# How an antibody fits a cyanobacterial DUF2288 protein

The antibody Fv described here covers a helical face and the neighbouring loops of a DUF2288 domain-containing protein from Cyanobacteriota, a surface that mixes hydrophobic, polar and acidic side chains. All structures and binding outcomes are computed, and none is measured.

Target sequence: MSDFKAQLKEQLAEVDWKDLIPHAQRDALIIVHPQLDLIEVGCAIALDDTFLVQNWISEQLIKKPSSEELSNWNEEPEIKFKTLIVQPFVIASVIPSI

Starting antibody: VH: QVQLQESGPGLVKPSETLSLTCTVSGFPSGDRMNHWVRQAPGKGLEWLGVIFVSGTTNYNTPFTSRLTISVDTSKNQFSLKLSSVTAADTAVYYCARAEQLALLHWGQGTLVTVSS VL: EIVLTQSPDFQSVTPKEKVTITCRASQSVDEYLHWYQQKPDQSPKLLIKHATTLISGIPSRFSGSGSGTDFTLTINSLEAEDAATYYCQQTYLFPITFGQGTKLEIK

Predicted complex (target, then binder):
């Protein structure tokens, strides 16, 4: 499983909101709270760790974007996300501005 | 009904290791993020660290070399070890359990005095 | 590290008055700001989570507002039992930080 983490780490990318919009439109975008390690979340989803994933959902640490968030991000040209592709999903977390 | 209770020695000598245990009742110790927070006499709250459900930890910057937080699910406990203590580590120590990131459940706190 | 600065540090208040405590973050914490009450010799008690959500069992005279960097805790018609120290806390980024506290006393 450490080989799989290394593969996910190589996919880690920084993107603008416009790059995530298509994935939100197909209902495949998952937003991850900045305190979680995006690689660890990607691994748990890909390996179907239902205990961790359900716990994160119930604790609101991972979620689908809300309509309010989508509207706000459409108006924030400088907002950046780190992201991973974990088919069929794309997971992302906001990179806080300085 | 979730209840947390800190236990451990109230007096620790300088340079030794402070060791505390938080006993959880009403829920398993490993099913939420568990925190340690301390408060020096007359001062504000200081976050020490957290252990995630996954077992990953994160410690406040001044404590990264001295602090260990762990979980023992067989005893329904989580614990804190703080090495190389000084008088500056004298405080009330709280364990707390998070729900949706906020610290909803707190222990009663235990005073630890670091003195020769 | 995100610094939370509360105002005021101390306030002496008359019962039934409205009290406002502010918390300013050095950078955005989005909605991840929580309020705690601590009475002497007691553990902190969560009042408000996620800036605005009142915790079950907390009196409705307590409310929270704000997002991003500027947050307010309001006590609408103060009662004597509200004499305590109040802390804000952010859980957006590590390290988790608390404000320095606001002590309320009854005149």
């Amino acid at each position: 499983m450490s080989d799989f983490k290394a593969q996910l780490k190589e996919q880690l990318a920084e993107v603008d909101w416009k790059d995530l919009i298509p994935h939100a439109q197909r209902d495949a975008l998952i937003i991850v709270h900045p305190q979680l390690d995006l690689i660890e979340v990607g691994c748990a989803i890909a390996l179907d760790d239902t205990f961790l994933v359900q716990n994160w959902i119930s604790e609101q640490l991972i979620k689908k974007p809300s309509s309010e968030e989508l509207s706000n991000w459409n108006e924030e040209p400088e907002i950046k996300f780190k992201t991973l592709i974990v088919q069929p999903f794309v997971i992302a977390s906001v990179i806080p501005s300085i | 009904q979730v209840q947390l209770q800190e236990s451990g020695p109230g007096l620790v000598k300088p340079s030794e290791t402070l060791s505390l245990t938080c006993t959880v009742s009403g829920f398993p110790s490993g099913d939420r993020m568990n925190h340690w927070v301390r408060q020096a006499p007359g001062k504000g709250l200081e976050w020490l660290g957290v252990i995630f459900v996954s077992g990953t930890t994160n410690y406040n910057t001044p404590f990264t070399s001295r602090l260990t937080i762990s979980v023992d699910t067989s005893k329904n406990q989580f614990s804190l070890k703080l090495s190389s203590v000084t008088a500056a580590d004298t405080a009330v120590y709280y364990c707390a359990r998070a729900e949706q990131l906020a610290l909803l459940h707190w222990g009663q706190g235990t005073l630890v005095t670091v003195s020769s | 590290e995100i610094v939370l600065t509360q105002s005021p540090d101390f306030q002496s208040v008359t019962p039934k008055e409205k009290v406002t405590i502010t918390c300013r973050a050095s950078q955005s914490v989005d909605e991840y700001l929580h309020w705690y009450q601590q009475k002497p010799d007691q553990s902190p008690k969560l009042l408000i989570k996620h800036a605005t959500t009142l915790i079950s069992g907390i009196p409705s005279r307590f409310s929270g507002s704000g997002s991003g960097t500027d947050f307010t805790l309001t006590i609408n018609s103060l009662e004597a039992e509200d004499a305590a120290t109040y802390y804000c806390q952010q859980t957006y980024l590590f390290p988790i930080t608390f404000g320095q506290g606001t002590k309320l006393e009854i005149k």

Numbering runs sequentially along each chain and follows no antibody scheme. Each mutant is made from, and compared with, the current lead, initially the starting antibody.

## Contacts across both chains

What happens with light-chain I96D, in CDR-L3, where isoleucine only grazes target Q35?

Result: Predicted binding is essentially unchanged, and the substitution is not kept. Aspartate hydrogen-bonds to target Q35, but heavy-chain V53 and S54 lose their packing against target L52, which may offset the gain.

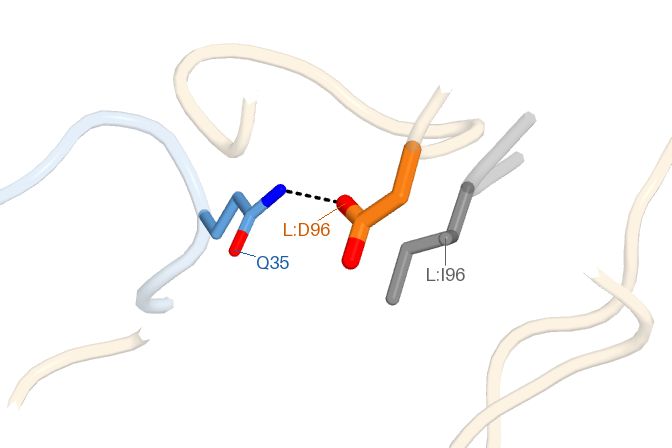
Light-chain I96D beside target Q35, with the old side chain gray, the new one orange and target residues blue. Dashes in these pictures mark polar contacts in a single prediction; the text counts only contacts that most of the models share.

Heavy-chain Q100, in CDR-H3, lies against target E59 and Q60 and makes a backbone hydrogen bond with E59. What does Q100K do?

Result: The predicted effect is strongly negative. No reliable bound arrangement emerges. Lysine would complement the glutamate's charge, so glutamine's shape and neutral amide may matter more here.

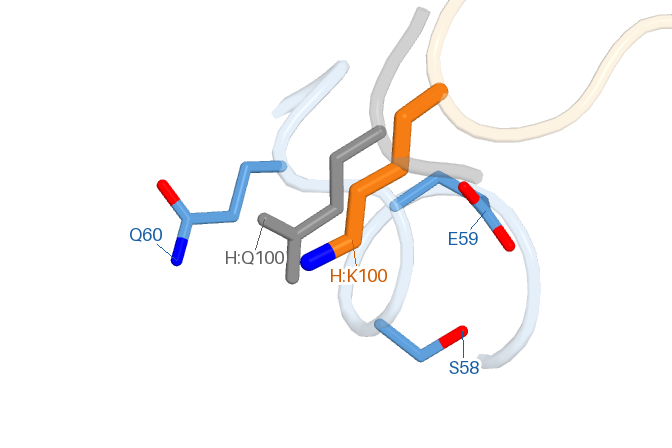
Heavy-chain Q100K with target S58, E59 and Q60.

How does heavy-chain V53L fare, given that this CDR-H2 valine nestles against target F51, L52 and N55?

Result: The modelled interface deteriorates sharply, and the antibody's placement becomes uncertain. Leucine is also hydrophobic, but its extra length and different branching probably fit this helical patch poorly.

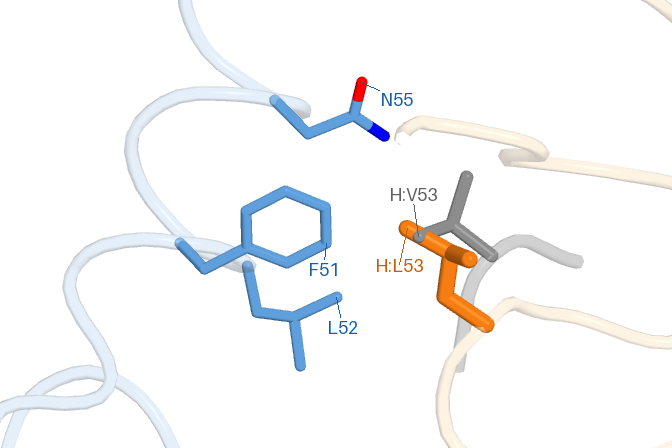
Heavy-chain V53L with target F51, L52 and N55.

In CDR-L1, light-chain Y32 rests against target H33. What follows from Y32N?

Result: Predicted binding is greatly reduced. There is no dependable complex to inspect, but a small amide is unlikely to replace the broad surface that tyrosine offers the histidine.

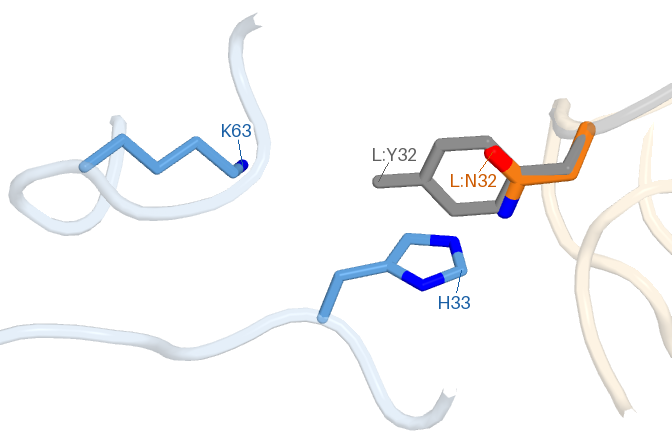
Light-chain Y32N laid onto the earlier design's pose, with target H33 and K63.

What about heavy-chain D31E, at a CDR-H1 position that shares a backbone hydrogen bond with target N55?

Result: This substitution is expected to reduce affinity substantially, and it leaves the binding geometry unresolved. Since the charge is preserved, the added length may be what disturbs the loop.

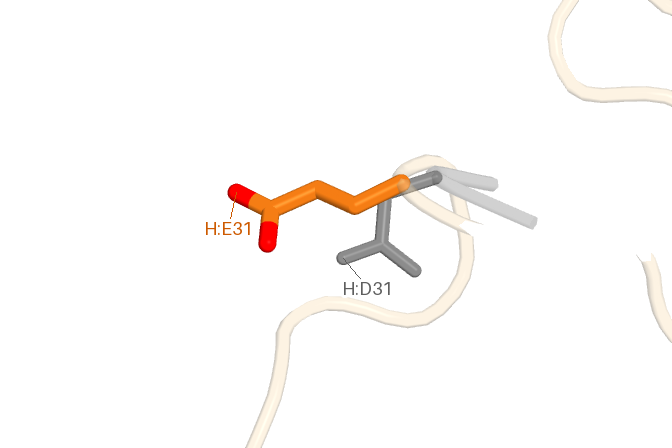
Heavy-chain D31E, with no target residue close enough to be drawn.

Heavy-chain M33, also in CDR-H1, lightly brushes target Q35 and L61. What is the effect of M33W?

Result: The modelled interaction gets much weaker, with no trustworthy placement on the target. The rigid indole may need more room than flexible methionine occupies.

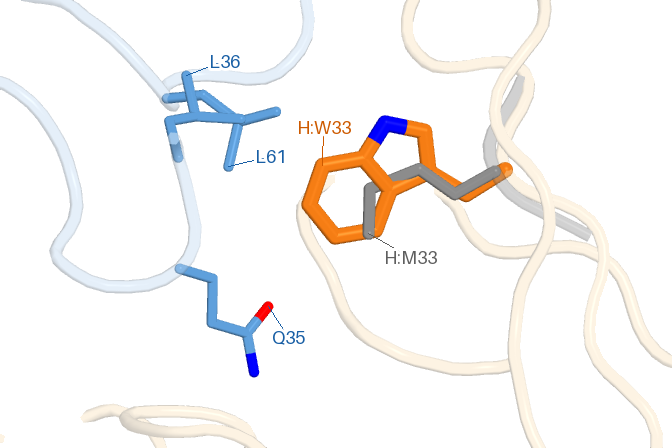
Heavy-chain M33W laid onto the earlier design's pose, with target Q35, L36 and L61.

## The margins of CDR-L1 and CDR-H1

Light-chain E31 has no consistent contact with the target. What comes of reversing its charge with E31K?

Result: Predicted binding is improved, and this mutant becomes the current lead. Lysine finds no regular partner either. Light-chain Y92 loses its packing against target P96, and light-chain D30 comes near the similarly charged target E69. These contacts do not explain the gain.

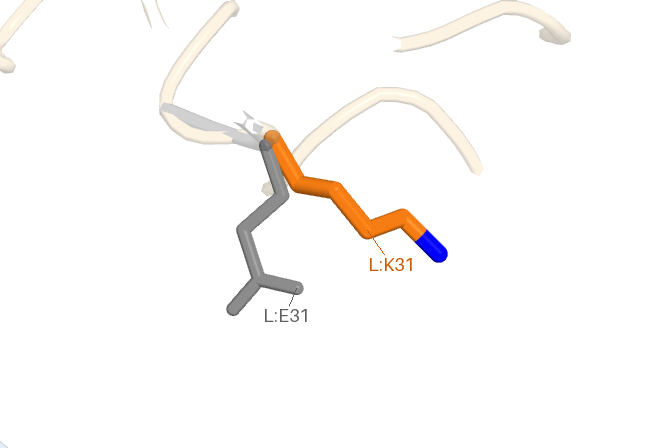
Light-chain E31K, with no target residue near enough to show.

How does heavy-chain S29V compare, when the serine has no lasting hold on the target?

Result: The predicted effect is positive, so it joins light-chain E31K in the current lead. Valine also lacks a stable target contact, and heavy-chain E99 now approaches target E59, hardly a favorable pairing. An indirect effect on the shape of CDR-H1 is one possibility.

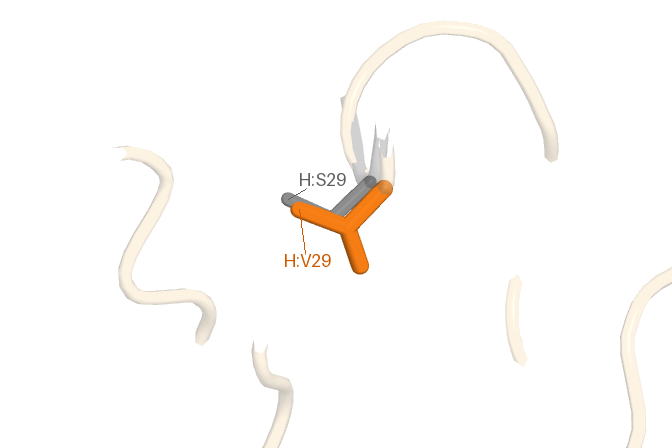
Heavy-chain S29V, with no target residue near enough to show.

## The light chain against the target's loops

Light-chain T91, in CDR-L3, makes backbone hydrogen bonds with target H33 and Q35. What happens with T91K?

Result: Predicted binding is severely reduced, and the complex cannot be modelled with confidence. A long, charged side chain may prevent the close approach those bonds require.

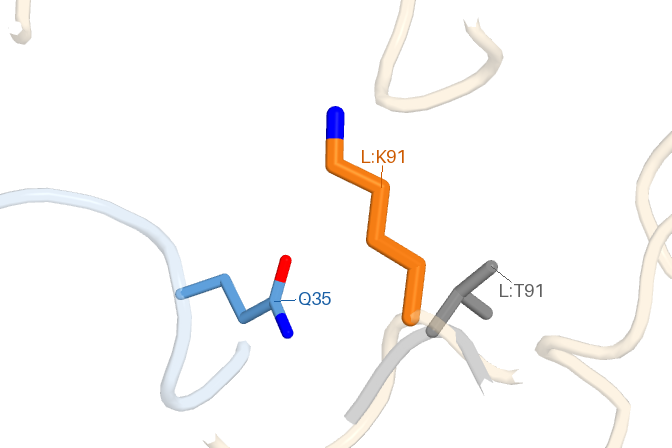
Light-chain T91K with target Q35.

What does light-chain Q27L change, where the CDR-L1 glutamine skims target P96 and S97?

Result: The predicted effect is about neutral, and glutamine stays. Leucine only brushes target S97 and I98, probably burying too little surface to matter.

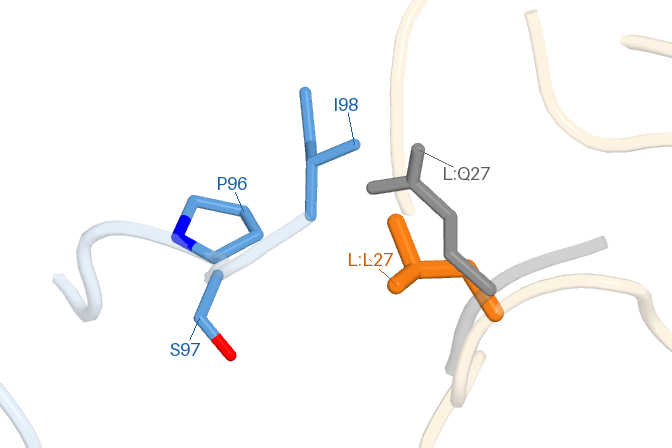
Light-chain Q27L with target P96, S97 and I98.

## The heavy chain along the target's helix

Heavy-chain V53 sits against target F51, L52 and N55. What if V53S makes it smaller and polar?

Result: The modelled interaction gets far weaker. Serine loses target F51 and only just reaches L52 and N55. Together with the leucine mutant, this suggests that the patch needs both hydrophobicity and a compact shape.

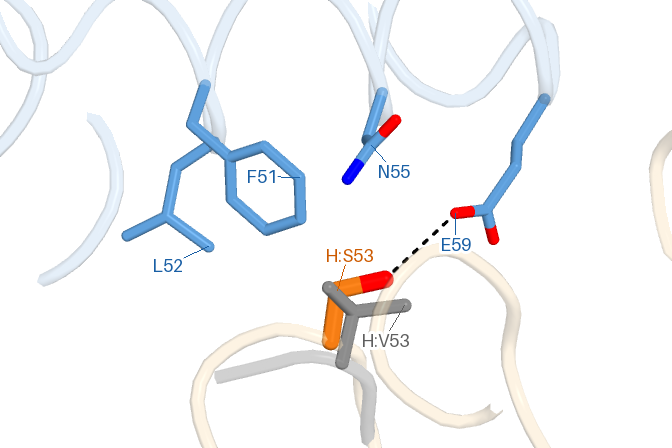
Heavy-chain V53S with target F51, L52, N55 and E59.

How does heavy-chain Q100T fare, shortening the residue that engages target E59 and Q60?

Result: The substitution is expected to reduce affinity greatly, and no convincing complex forms in the model. With lysine also disfavored, glutamine's combination of reach and neutral polarity seems important.

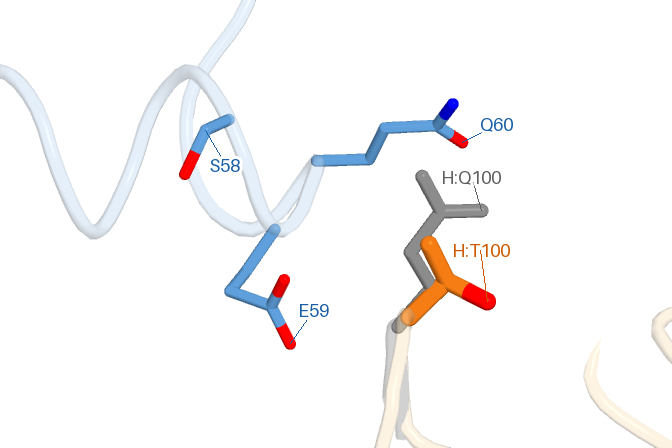
Heavy-chain Q100T laid onto the earlier design's pose, with target S58, E59 and Q60.

## CDR-L3 and CDR-H2

What does light-chain T91N do at the position with backbone hydrogen bonds to target H33 and Q35?

Result: The modelled interface deteriorates, though less than with lysine. Both bonds give way to glancing contacts, while light-chain Q27 gains a hydrogen bond to the backbone of target S97. Threonine's small, branched side chain may position the loop as neither replacement can.

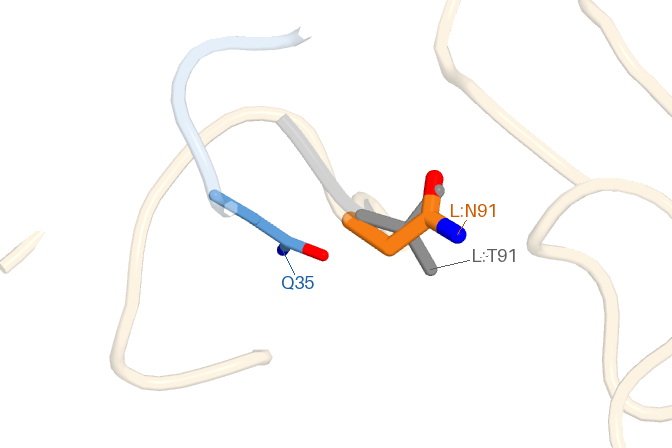
Light-chain T91N with target Q35.

Light-chain I96 still makes only faint contact with target Q35. How does I96D behave alongside light-chain E31K and heavy-chain S29V?

Result: Here it is expected to enhance affinity, and it enters the current lead. Aspartate again hydrogen-bonds to target Q35, this time with no packing lost elsewhere. That difference may explain why the same substitution has different outcomes in the two backgrounds.

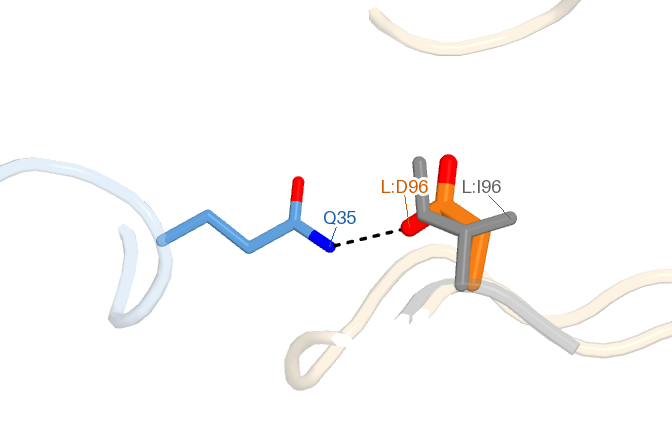
Light-chain I96D with target Q35.

Heavy-chain S54, in CDR-H2, leans on target L52. What is the effect of S54N?

Result: Predicted binding is roughly unchanged, so serine remains. Asparagine keeps the same contact, suggesting that either small polar residue fits. Heavy-chain Q100 gains a hydrogen bond to the backbone of target S58, without evident benefit.

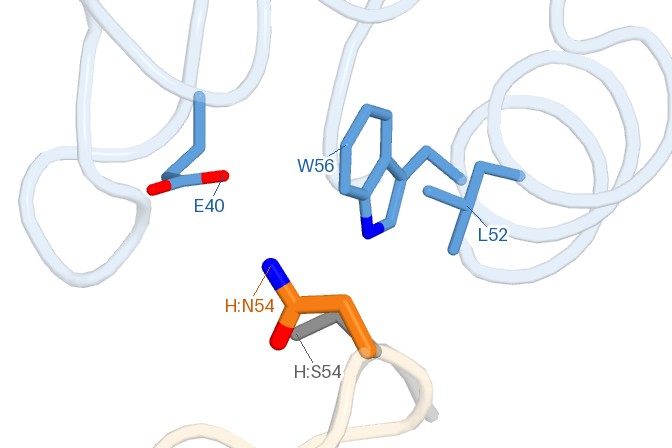
Heavy-chain S54N with target E40, L52 and W56.

## The whole interface

The best design overall carries heavy-chain S29V + light-chain E31K + light-chain I96D. Its predicted binding is greatly improved over the start, and its interface is modelled with confidence.

Final antibody: VH: QVQLQESGPGLVKPSETLSLTCTVSGFPVGDRMNHWVRQAPGKGLEWLGVIFVSGTTNYNTPFTSRLTISVDTSKNQFSLKLSSVTAADTAVYYCARAEQLALLHWGQGTLVTVSS VL: EIVLTQSPDFQSVTPKEKVTITCRASQSVDKYLHWYQQKPDQSPKLLIKHATTLISGIPSRFSGSGSGTDFTLTINSLEAEDAATYYCQQTYLFPDTFGQGTKLEIK

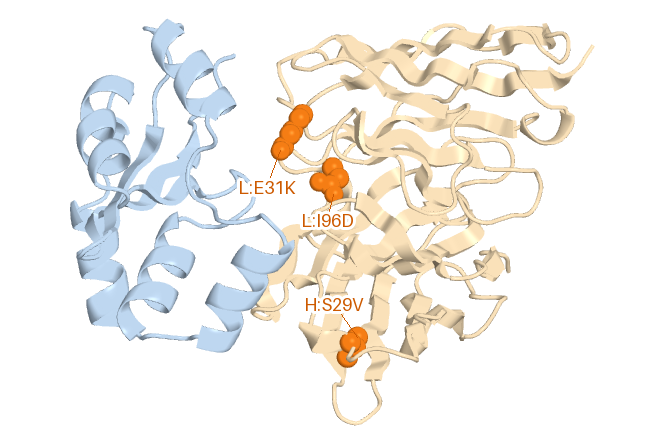
The final complex, with the target pale blue, the antibody pale orange and side chains that differ from the start as orange spheres.

What does this target want from a binder?

Along the target's helix, the predictions favor compact, hydrophobic valine at heavy-chain 53, short aspartate at heavy-chain 31 and glutamine at heavy-chain 100. Heavy-chain R32 adds a salt bridge to target E59, while heavy-chain F52 and L101 supply hydrophobic packing, though none of these three is varied here.

At target H33 and Q35, they favor aromatic light-chain Y32, small, branched light-chain T91 and, in the final background, a hydrogen-bond acceptor at light-chain 96. Valine at heavy-chain 29 and lysine at light-chain 31 are also preferred for reasons the contacts leave open, the lysine even ending up near the positive target K63. Light-chain 27 and heavy-chain 54 tolerate the alternatives tried.

The models argue against tryptophan's bulk at heavy-chain 33, lysine at heavy-chain 100 or light-chain 91, and resizing the closely fitted residues, where even one extra methylene can greatly reduce predicted affinity.